Researcher: How does a nanobody hold a surface where acidic side chains sit among leucines, prolines and aromatic rings? It has to cover the greasy patches without stranding the charges. That is the problem at this site on a Pseudomonas phage tail assembly chaperone.

The target sequence: MSAVQLFYCLPSGQFYGSWLGDPEEDHNELSERGYIEVPSAPESTKYYWDAELQAFYLPPSAEDERKWRDELLPVYGALRDRHRDEIELGRGTTLTSAQYAELLALLQALRDWPQSELFPATEHRPVAPDWLAELTH

The starting nanobody: ELQLVESGGGLVQAGGSLTVSCAASGFTFSDNPMGWSRQAPGKERELVAAIGMDGITRYADTVKGRFTISRDNAKNTLYLQMNSLKPEDTAMYYCAKSRLEGYKRSLYWGQGTQVTVSG

The predicted pose of the binder on its target:
């Protein structure tokens, strides 16, 4: 008996599923349709096979990247609002003028993130300056 | 900025052992599958080992049983333990990951570390 657990991805690389089958028979049929045999199943069908690296990855989601951006806007917006209030009240400010300019640039980059040519690749997210990342943790 | 910096290569006698490592930065290491490729003079680059986000490993047939890939997500470091080395293992060894630009994917690797097996 030559039935074994088989795992395949769609031609796009997305994980398709697994079943018991004959690797010689089933491979030929699925290969003709462009399906890709893979050595194991990932956690879900959301995963894609990287044939060059021989590993599964989870592609970025535009919805998740918008959510990430939307969750940060109020955090950094609160710092902007505080700085404006401090100026209006005639107080010394928490941020320097240079830090405030960096904060405004970050807020604009976050608003523009979904329009970037590199969106939604997480490696290319707008990056907060170190002082800002430390301040908000 | 994405960086992969390999180290630990050197000259070793046939039958010997060597560990190479790869320091990674500029991305969330634990969210990325990683791999080791090698390129011998005059040959094409070939994947020798890979490790998924879930820790599942894969090996080329030519190194299976002799090489062990591992990762330390706390240190953002990838390792390749190479045992029972043979002269045909002589190559530049590269740490590799998928690089994404929008939805486009390409393979990214560092400068490499030279492993030379004599005897």
């Amino acid at each position: 008996m030559s039935a074994v657990q088989l795992f395949y991805c769609l031609p796009s690389g997305q994980f398709y599923g697994s079943w018991l089958g004959d690797p010689e028979e089933d491979h030929n049929e699925l290969s003709e349709r462009g399906y890709i045999e893979v050595p194991s199943a990932p956690e879900s069908t959301k995963y894609y096979w990287d044939a060059e690296l021989q590993a599964f990855y989870l592609p970025p989601s535009a919805e998740d990247e918008r959510k990430w951006r939307d969750e940060l806007l109020p955090v950094y917006g609160a710092l902007r609002d505080r700085h404006r209030d401090e100026i209006e009240l005639g107080r010394g400010t928490t941020l320097t003028s240079a830090q405030y300019a960096e904060l405004l640039a970050l807020l604009q980059a976050l608003r523009d993130w979904p329009q970037s040519e590199l969106f939604p690749a997480t490696e290319h997210r707008p990056v907060a300056p170190d002082w800002l990342a430390e301040l908000t943790h | 900025e994405l960086q992969l910096v390999e180290s630990g290569g050197g000259l070793v006698q046939a039958g010997g052992s060597l560990t190479v490592s790869c320091a990674a930065s500029g991305f969330t290491f634990s969210d990325n599958p990683m791999g080791w490729s090698r390129q011998a003079p005059g040959k094409e680059r070939e994947l020798v080992a890979a490790i998924g986000m879930d820790g599942i490993t894969r090996y080329a047939d030519t190194v299976k049983g002799r090489f062990t890939i591992s990762r330390d997500n706390a240190k953002n470091t990838l390792y390749l333990q190479m045992n029972s080395l043979k002269p045909e293992d002589t190559a530049m060894y590269y740490c590799a990951k998928s690089r994404l630009e929008g939805y486009k994917r390409s393979l990214y690797w560092g400068q490499g570390t030279q492993v030379t097996v004599s005897g």

Modeller: All structures and binding effects here are computed, and only experiments could confirm them. Numbering runs sequentially along each chain, not by an antibody scheme.

Researcher: Say whether S98→L, in CDR3, hurts or helps binding.

Modeller: It hurts predicted binding. The serine hydrogen-bonds to target D50, which a leucine side chain cannot do, and the candidate has no reliable bound arrangement. The starting interface may be too fragile to spare that bond.

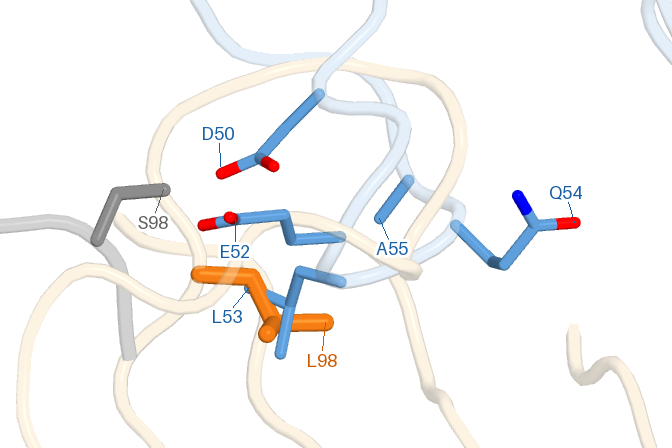
S98→L overlaid on the earlier pose, with the old side chain gray, the new one orange, and target residues, including D50 and L53, blue. These views use one predicted model apiece and draw its polar contacts as dashes; the discussion ignores those that don't recur across predictions.

Researcher: Can A96→Y be regarded as beneficial for engaging the target?

Modeller: No, it is predicted to be detrimental. This CDR3 alanine only grazes target L53, and with tyrosine the binder cannot be placed with confidence. Perhaps there is no room for a ring.

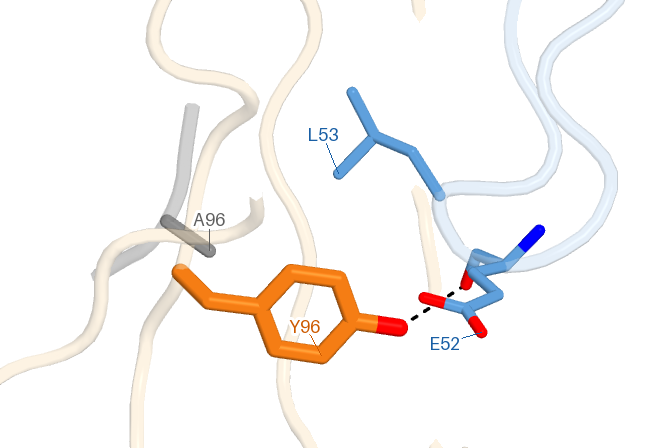
A96→Y beside target E52 and L53.

Researcher: Could S98→D cost the binder some of its grip?

Modeller: Yes, the modelled grip loosens, and no dependable pose emerges. Aspartate puts a negative charge where serine bonds to target D50, so repulsion is a plausible cause.

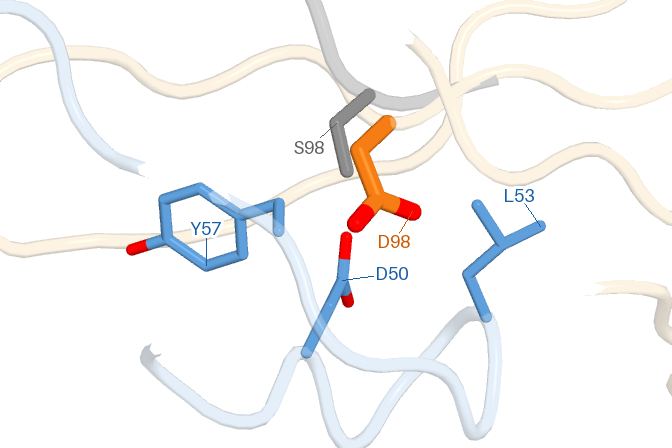
S98→D overlaid on the earlier pose, with target D50, L53 and Y57.

Researcher: Characterise the effect of L100→I on binding.

Modeller: Unfavourable: predicted binding suffers. This CDR3 leucine rests against target P60 and has a backbone hydrogen bond to target H124. Isoleucine leaves the pose uncertain. It is just as greasy but branches nearer the backbone, which suggests a problem of shape.

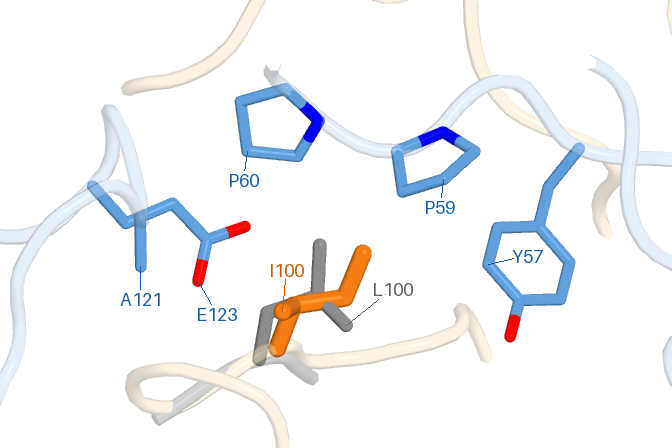
L100→I near target Y57, P60 and E123.

Researcher: True or false: P33→F would boost affinity.

Modeller: False; predicted affinity goes down. The CDR1 proline nestles against target L53, A55 and Y57, whereas the phenylalanine candidate finds no convincing fit. The patch may need proline's compactness, its rigid backbone or both. The starting design remains the current lead.

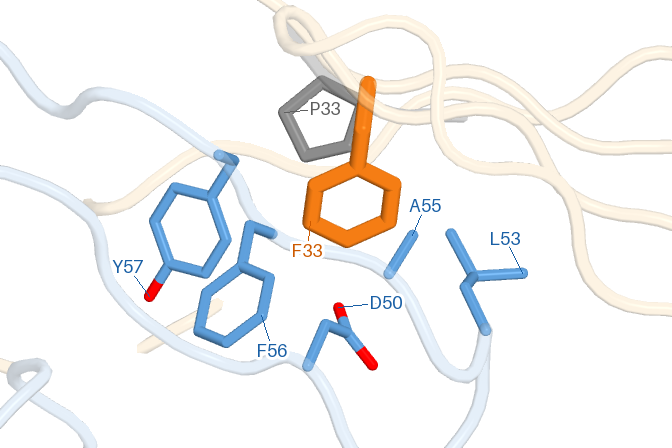
P33→F among target L53, A55 and Y57.

Researcher: Does M53→V, in CDR2, hurt or help binding?

Modeller: Neither, as predicted here. Methionine lies against target Y47. Valine keeps that contact, adds target Y57 and forms a backbone hydrogen bond with target F56. Elsewhere, binder D31 gains target L58, but contacts such as binder L100 with target P60 disappear. The gains and losses may cancel, and methionine stays.

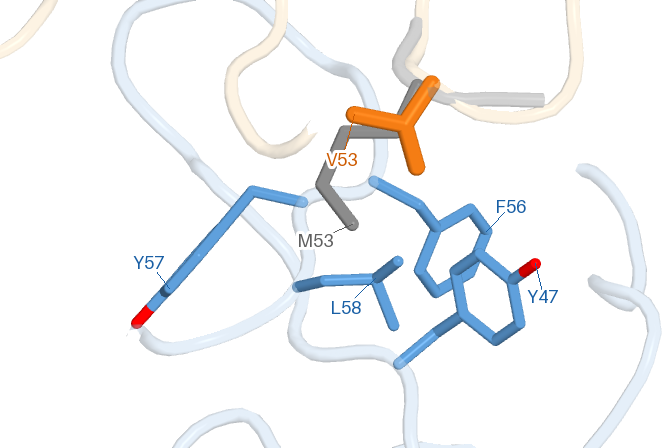
M53→V with target Y47, F56 and Y57, the old binder overlaid on the new pose.

Researcher: Can R105→H be regarded as beneficial?

Modeller: No, it is computed to be inconsequential. Histidine at this CDR3 position still touches target D50 and Y57, but loses arginine's salt bridge to the first and hydrogen bond to the second. Those bonds may be dispensable, or offset by shifts elsewhere, such as binder D31 bonding to the backbone of target L58. Arginine is retained.

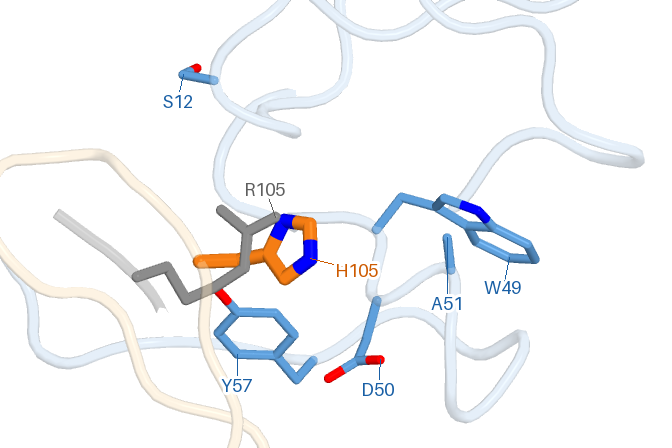
R105→H beside target D50 and Y57.

Researcher: Could R99→V cost the binder some grip?

Modeller: No, the predicted grip tightens greatly, and this candidate becomes the current lead. The CDR3 arginine hardly reaches target E123 despite their opposite charges, while valine settles against it. A short, branched side chain may steady the loop better than a long, flexible one.

The wider interface shifts too. Binder E1 meets target V127, and binder D31 gains packing and a backbone hydrogen bond with target L58. Binder K97 loses its salt bridge to target E123, and binder L47 and R58 let go of target Q54 and P39, respectively. The benefit therefore need not be purely local.

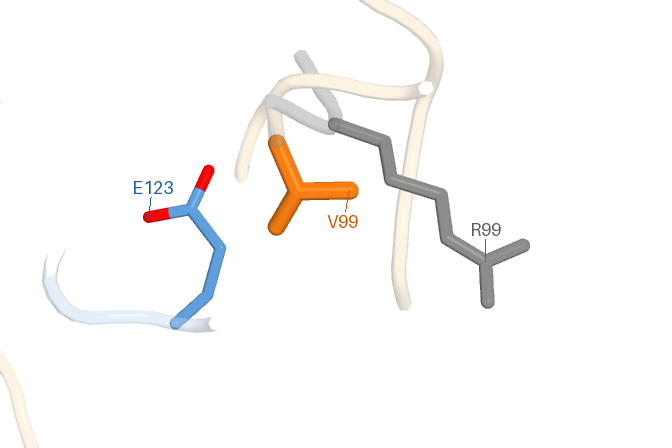
R99→V beside target E123.

Researcher: How would you characterise the effect of S98→R?

Modeller: Strongly unfavourable: predicted binding falls far below that of the current lead. Serine's hydrogen bond to target D50 might seem replaceable by a salt bridge, but no trustworthy pose results. Arginine may be too long, or too costly to shield from water here.

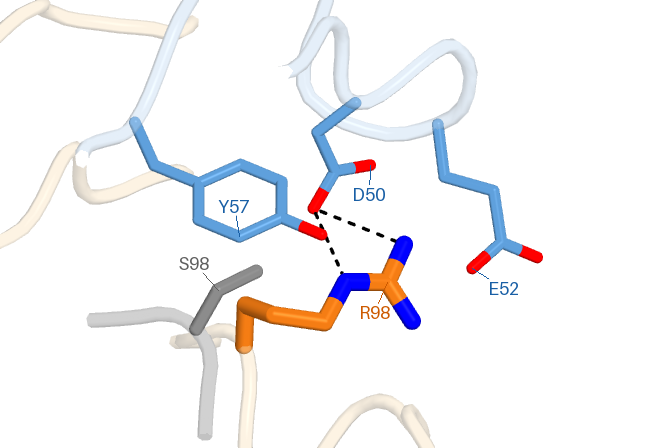
S98→R near target D50, E52 and Y57.

Researcher: True or false: G102→P would boost affinity.

Modeller: False; computed affinity stays about level. Glycine and proline both just brush target L118, so this point in CDR3 seems to tolerate a stiffer backbone without profiting from it. Glycine stays.

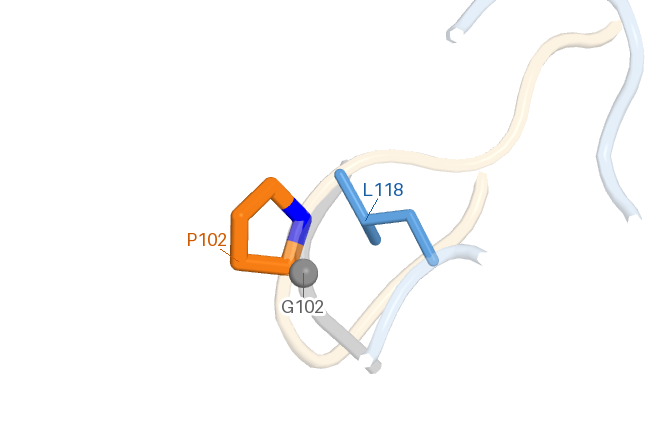
G102→P beside target L118.

Researcher: Say whether M53→F hurts or helps.

Modeller: It hurts predicted binding badly. In the current lead, methionine fits against target Y47, Y57 and L58, while phenylalanine yields no well-defined complex. Since valine is tolerated in the starting design, the likely trouble is the bulk of a rigid ring.

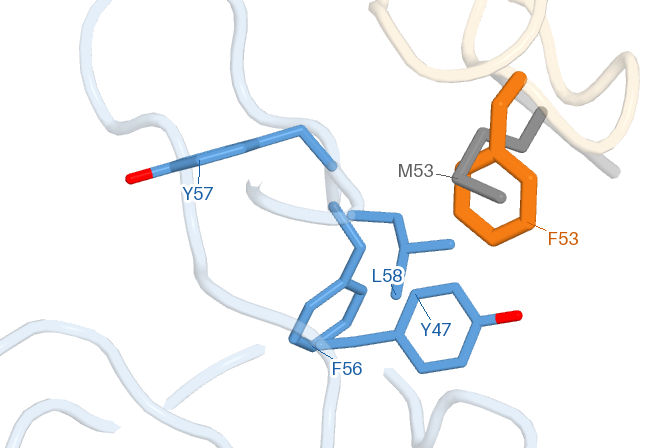
M53→F among target Y47, Y57 and L58.

Researcher: Can L107→M be counted as beneficial for engagement?

Modeller: No, it makes little predicted difference. Either side chain at this CDR3 position leans on target E52 and L53, as suits two nonpolar residues of similar size. Binder R105 gains a hydrogen bond to target Y57 without evident benefit, and leucine is kept.

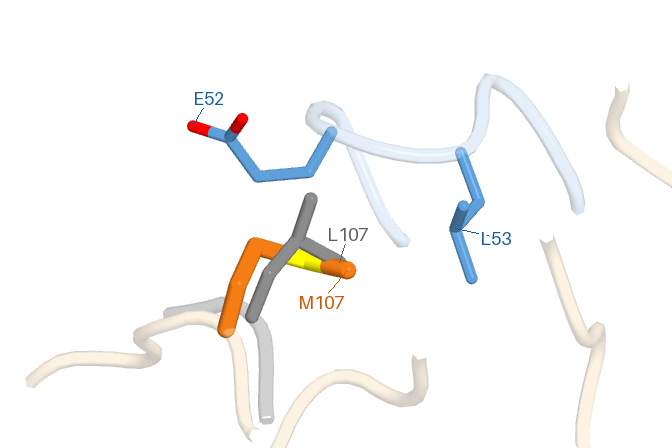
L107→M beside target E52 and L53.

Researcher: Could L100→F loosen the binder's hold?

Modeller: No, the modelled hold tightens, and F100 joins V99 in the current lead. Before this substitution, the leucine has backbone hydrogen bonds to target E123 and H124. Phenylalanine keeps the one to H124 and lays its ring against target Y57 and P60. Aromatic rings pair well with tyrosine and proline, which may supply a fit that neither leucine nor isoleucine offers.

Binder L47, R58 and E101 also pick up target Q54, P39 and L118, respectively, while binder E1 and D31 release target V127 and L58.

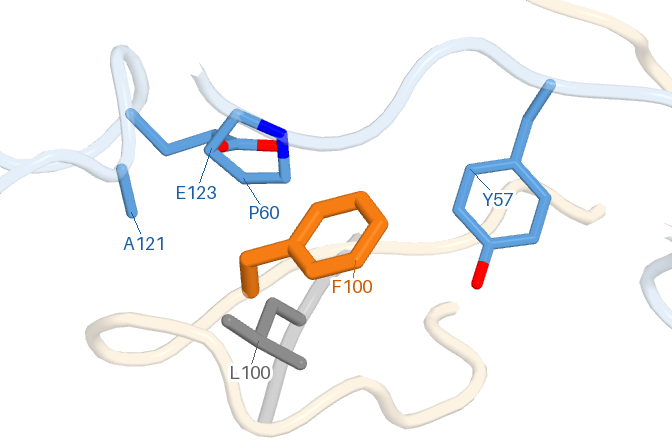
L100→F near target Y57, P60 and E123.

Researcher: Characterise the effect of S98→L on the current lead.

Modeller: Favourable: predicted binding improves, and the substitution is carried forward. Serine's hydrogen bond to target D50 gives way to leucine packing against target D50, L53 and Y57. Binder R105 gains a hydrogen bond to target Y57 and loses a salt bridge to target E52, while binder L107 gains contact with target L53.

The same substitution harms the starting design, so its value depends on its neighbours. V99 and F100 may position the loop so that the added packing outweighs the lost bond, though no candidate shows whether both are needed.

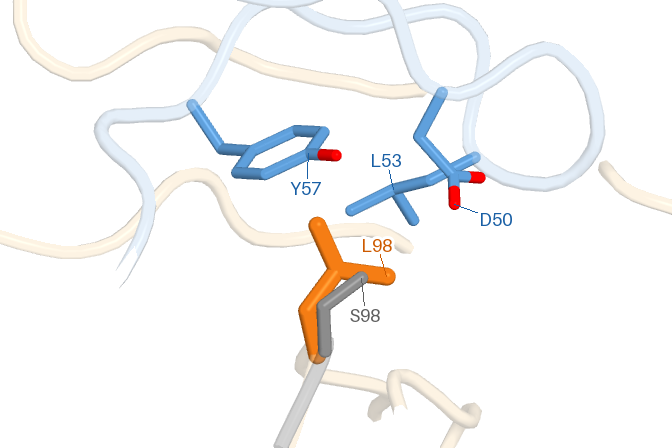
S98→L among target D50, L53 and Y57.

Researcher: True or false: R58→N, in CDR2, would raise affinity.

Modeller: False; expected affinity is about unchanged. Arginine lies against target P39 and Q54, whereas the shorter asparagine hydrogen-bonds to the backbone of that glutamine. It looks like an even trade, and arginine stays.

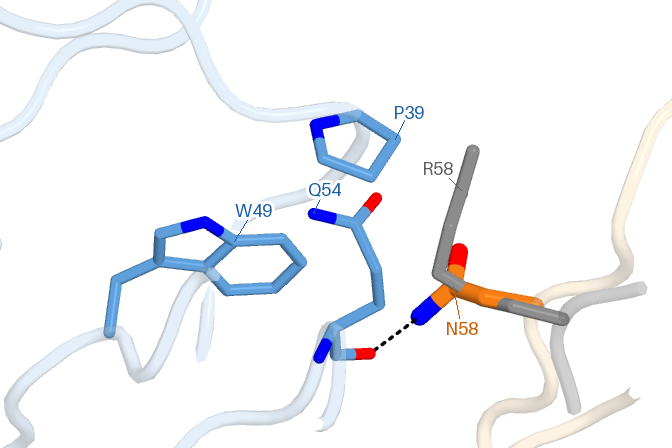
R58→N near target P39, W49 and Q54.

Researcher: Which design comes out best overall?

Modeller: The one carrying R99→V, L100→F and S98→L. Its predicted binding is far better than the starting design's, although confidence in the modelled interface is only moderate.

Its sequence: ELQLVESGGGLVQAGGSLTVSCAASGFTFSDNPMGWSRQAPGKERELVAAIGMDGITRYADTVKGRFTISRDNAKNTLYLQMNSLKPEDTAMYYCAKLVFEGYKRSLYWGQGTQVTVSG

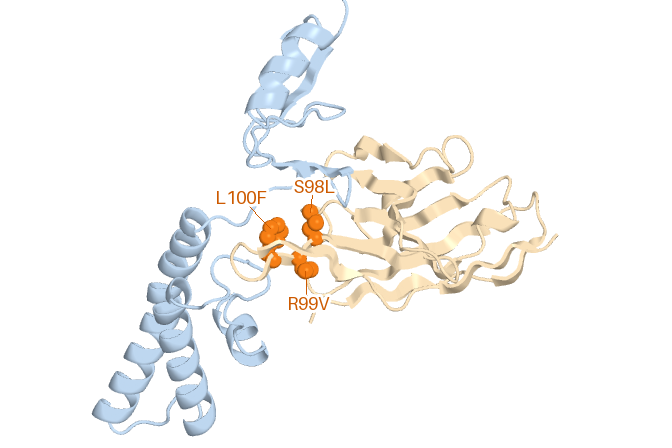
The whole final complex, with the target pale blue, the binder pale orange and the substituted side chains L98, V99 and F100 as orange spheres.

Researcher: What does this target want from a binder?

Modeller: The predictions favour a nonpolar stretch in CDR3 with particular shapes: compact valine at 99, an aromatic ring at 100 against target Y57 and P60, and, with those in place, leucine at 98 against target D50, L53 and Y57. Binder P33 covers target L53, A55 and Y57, while modest nonpolar side chains suit binder positions 53 and 107.

Around that core, binder K97 and R105 pair with target E123 and D50, though the salt bridges appear negotiable. Backbone hydrogen bonds link binder F100 and G102 to target H124 and L118, and binder Y103 rests on target P120.

The predictions disfavour bulky aromatics at binder positions 33, 53 and 96, either charge at 98 and, at least in the starting design, isoleucine at 100. They also favour judging each substitution alongside its neighbours, because leucine at 98 pays off only once the adjacent loop has changed.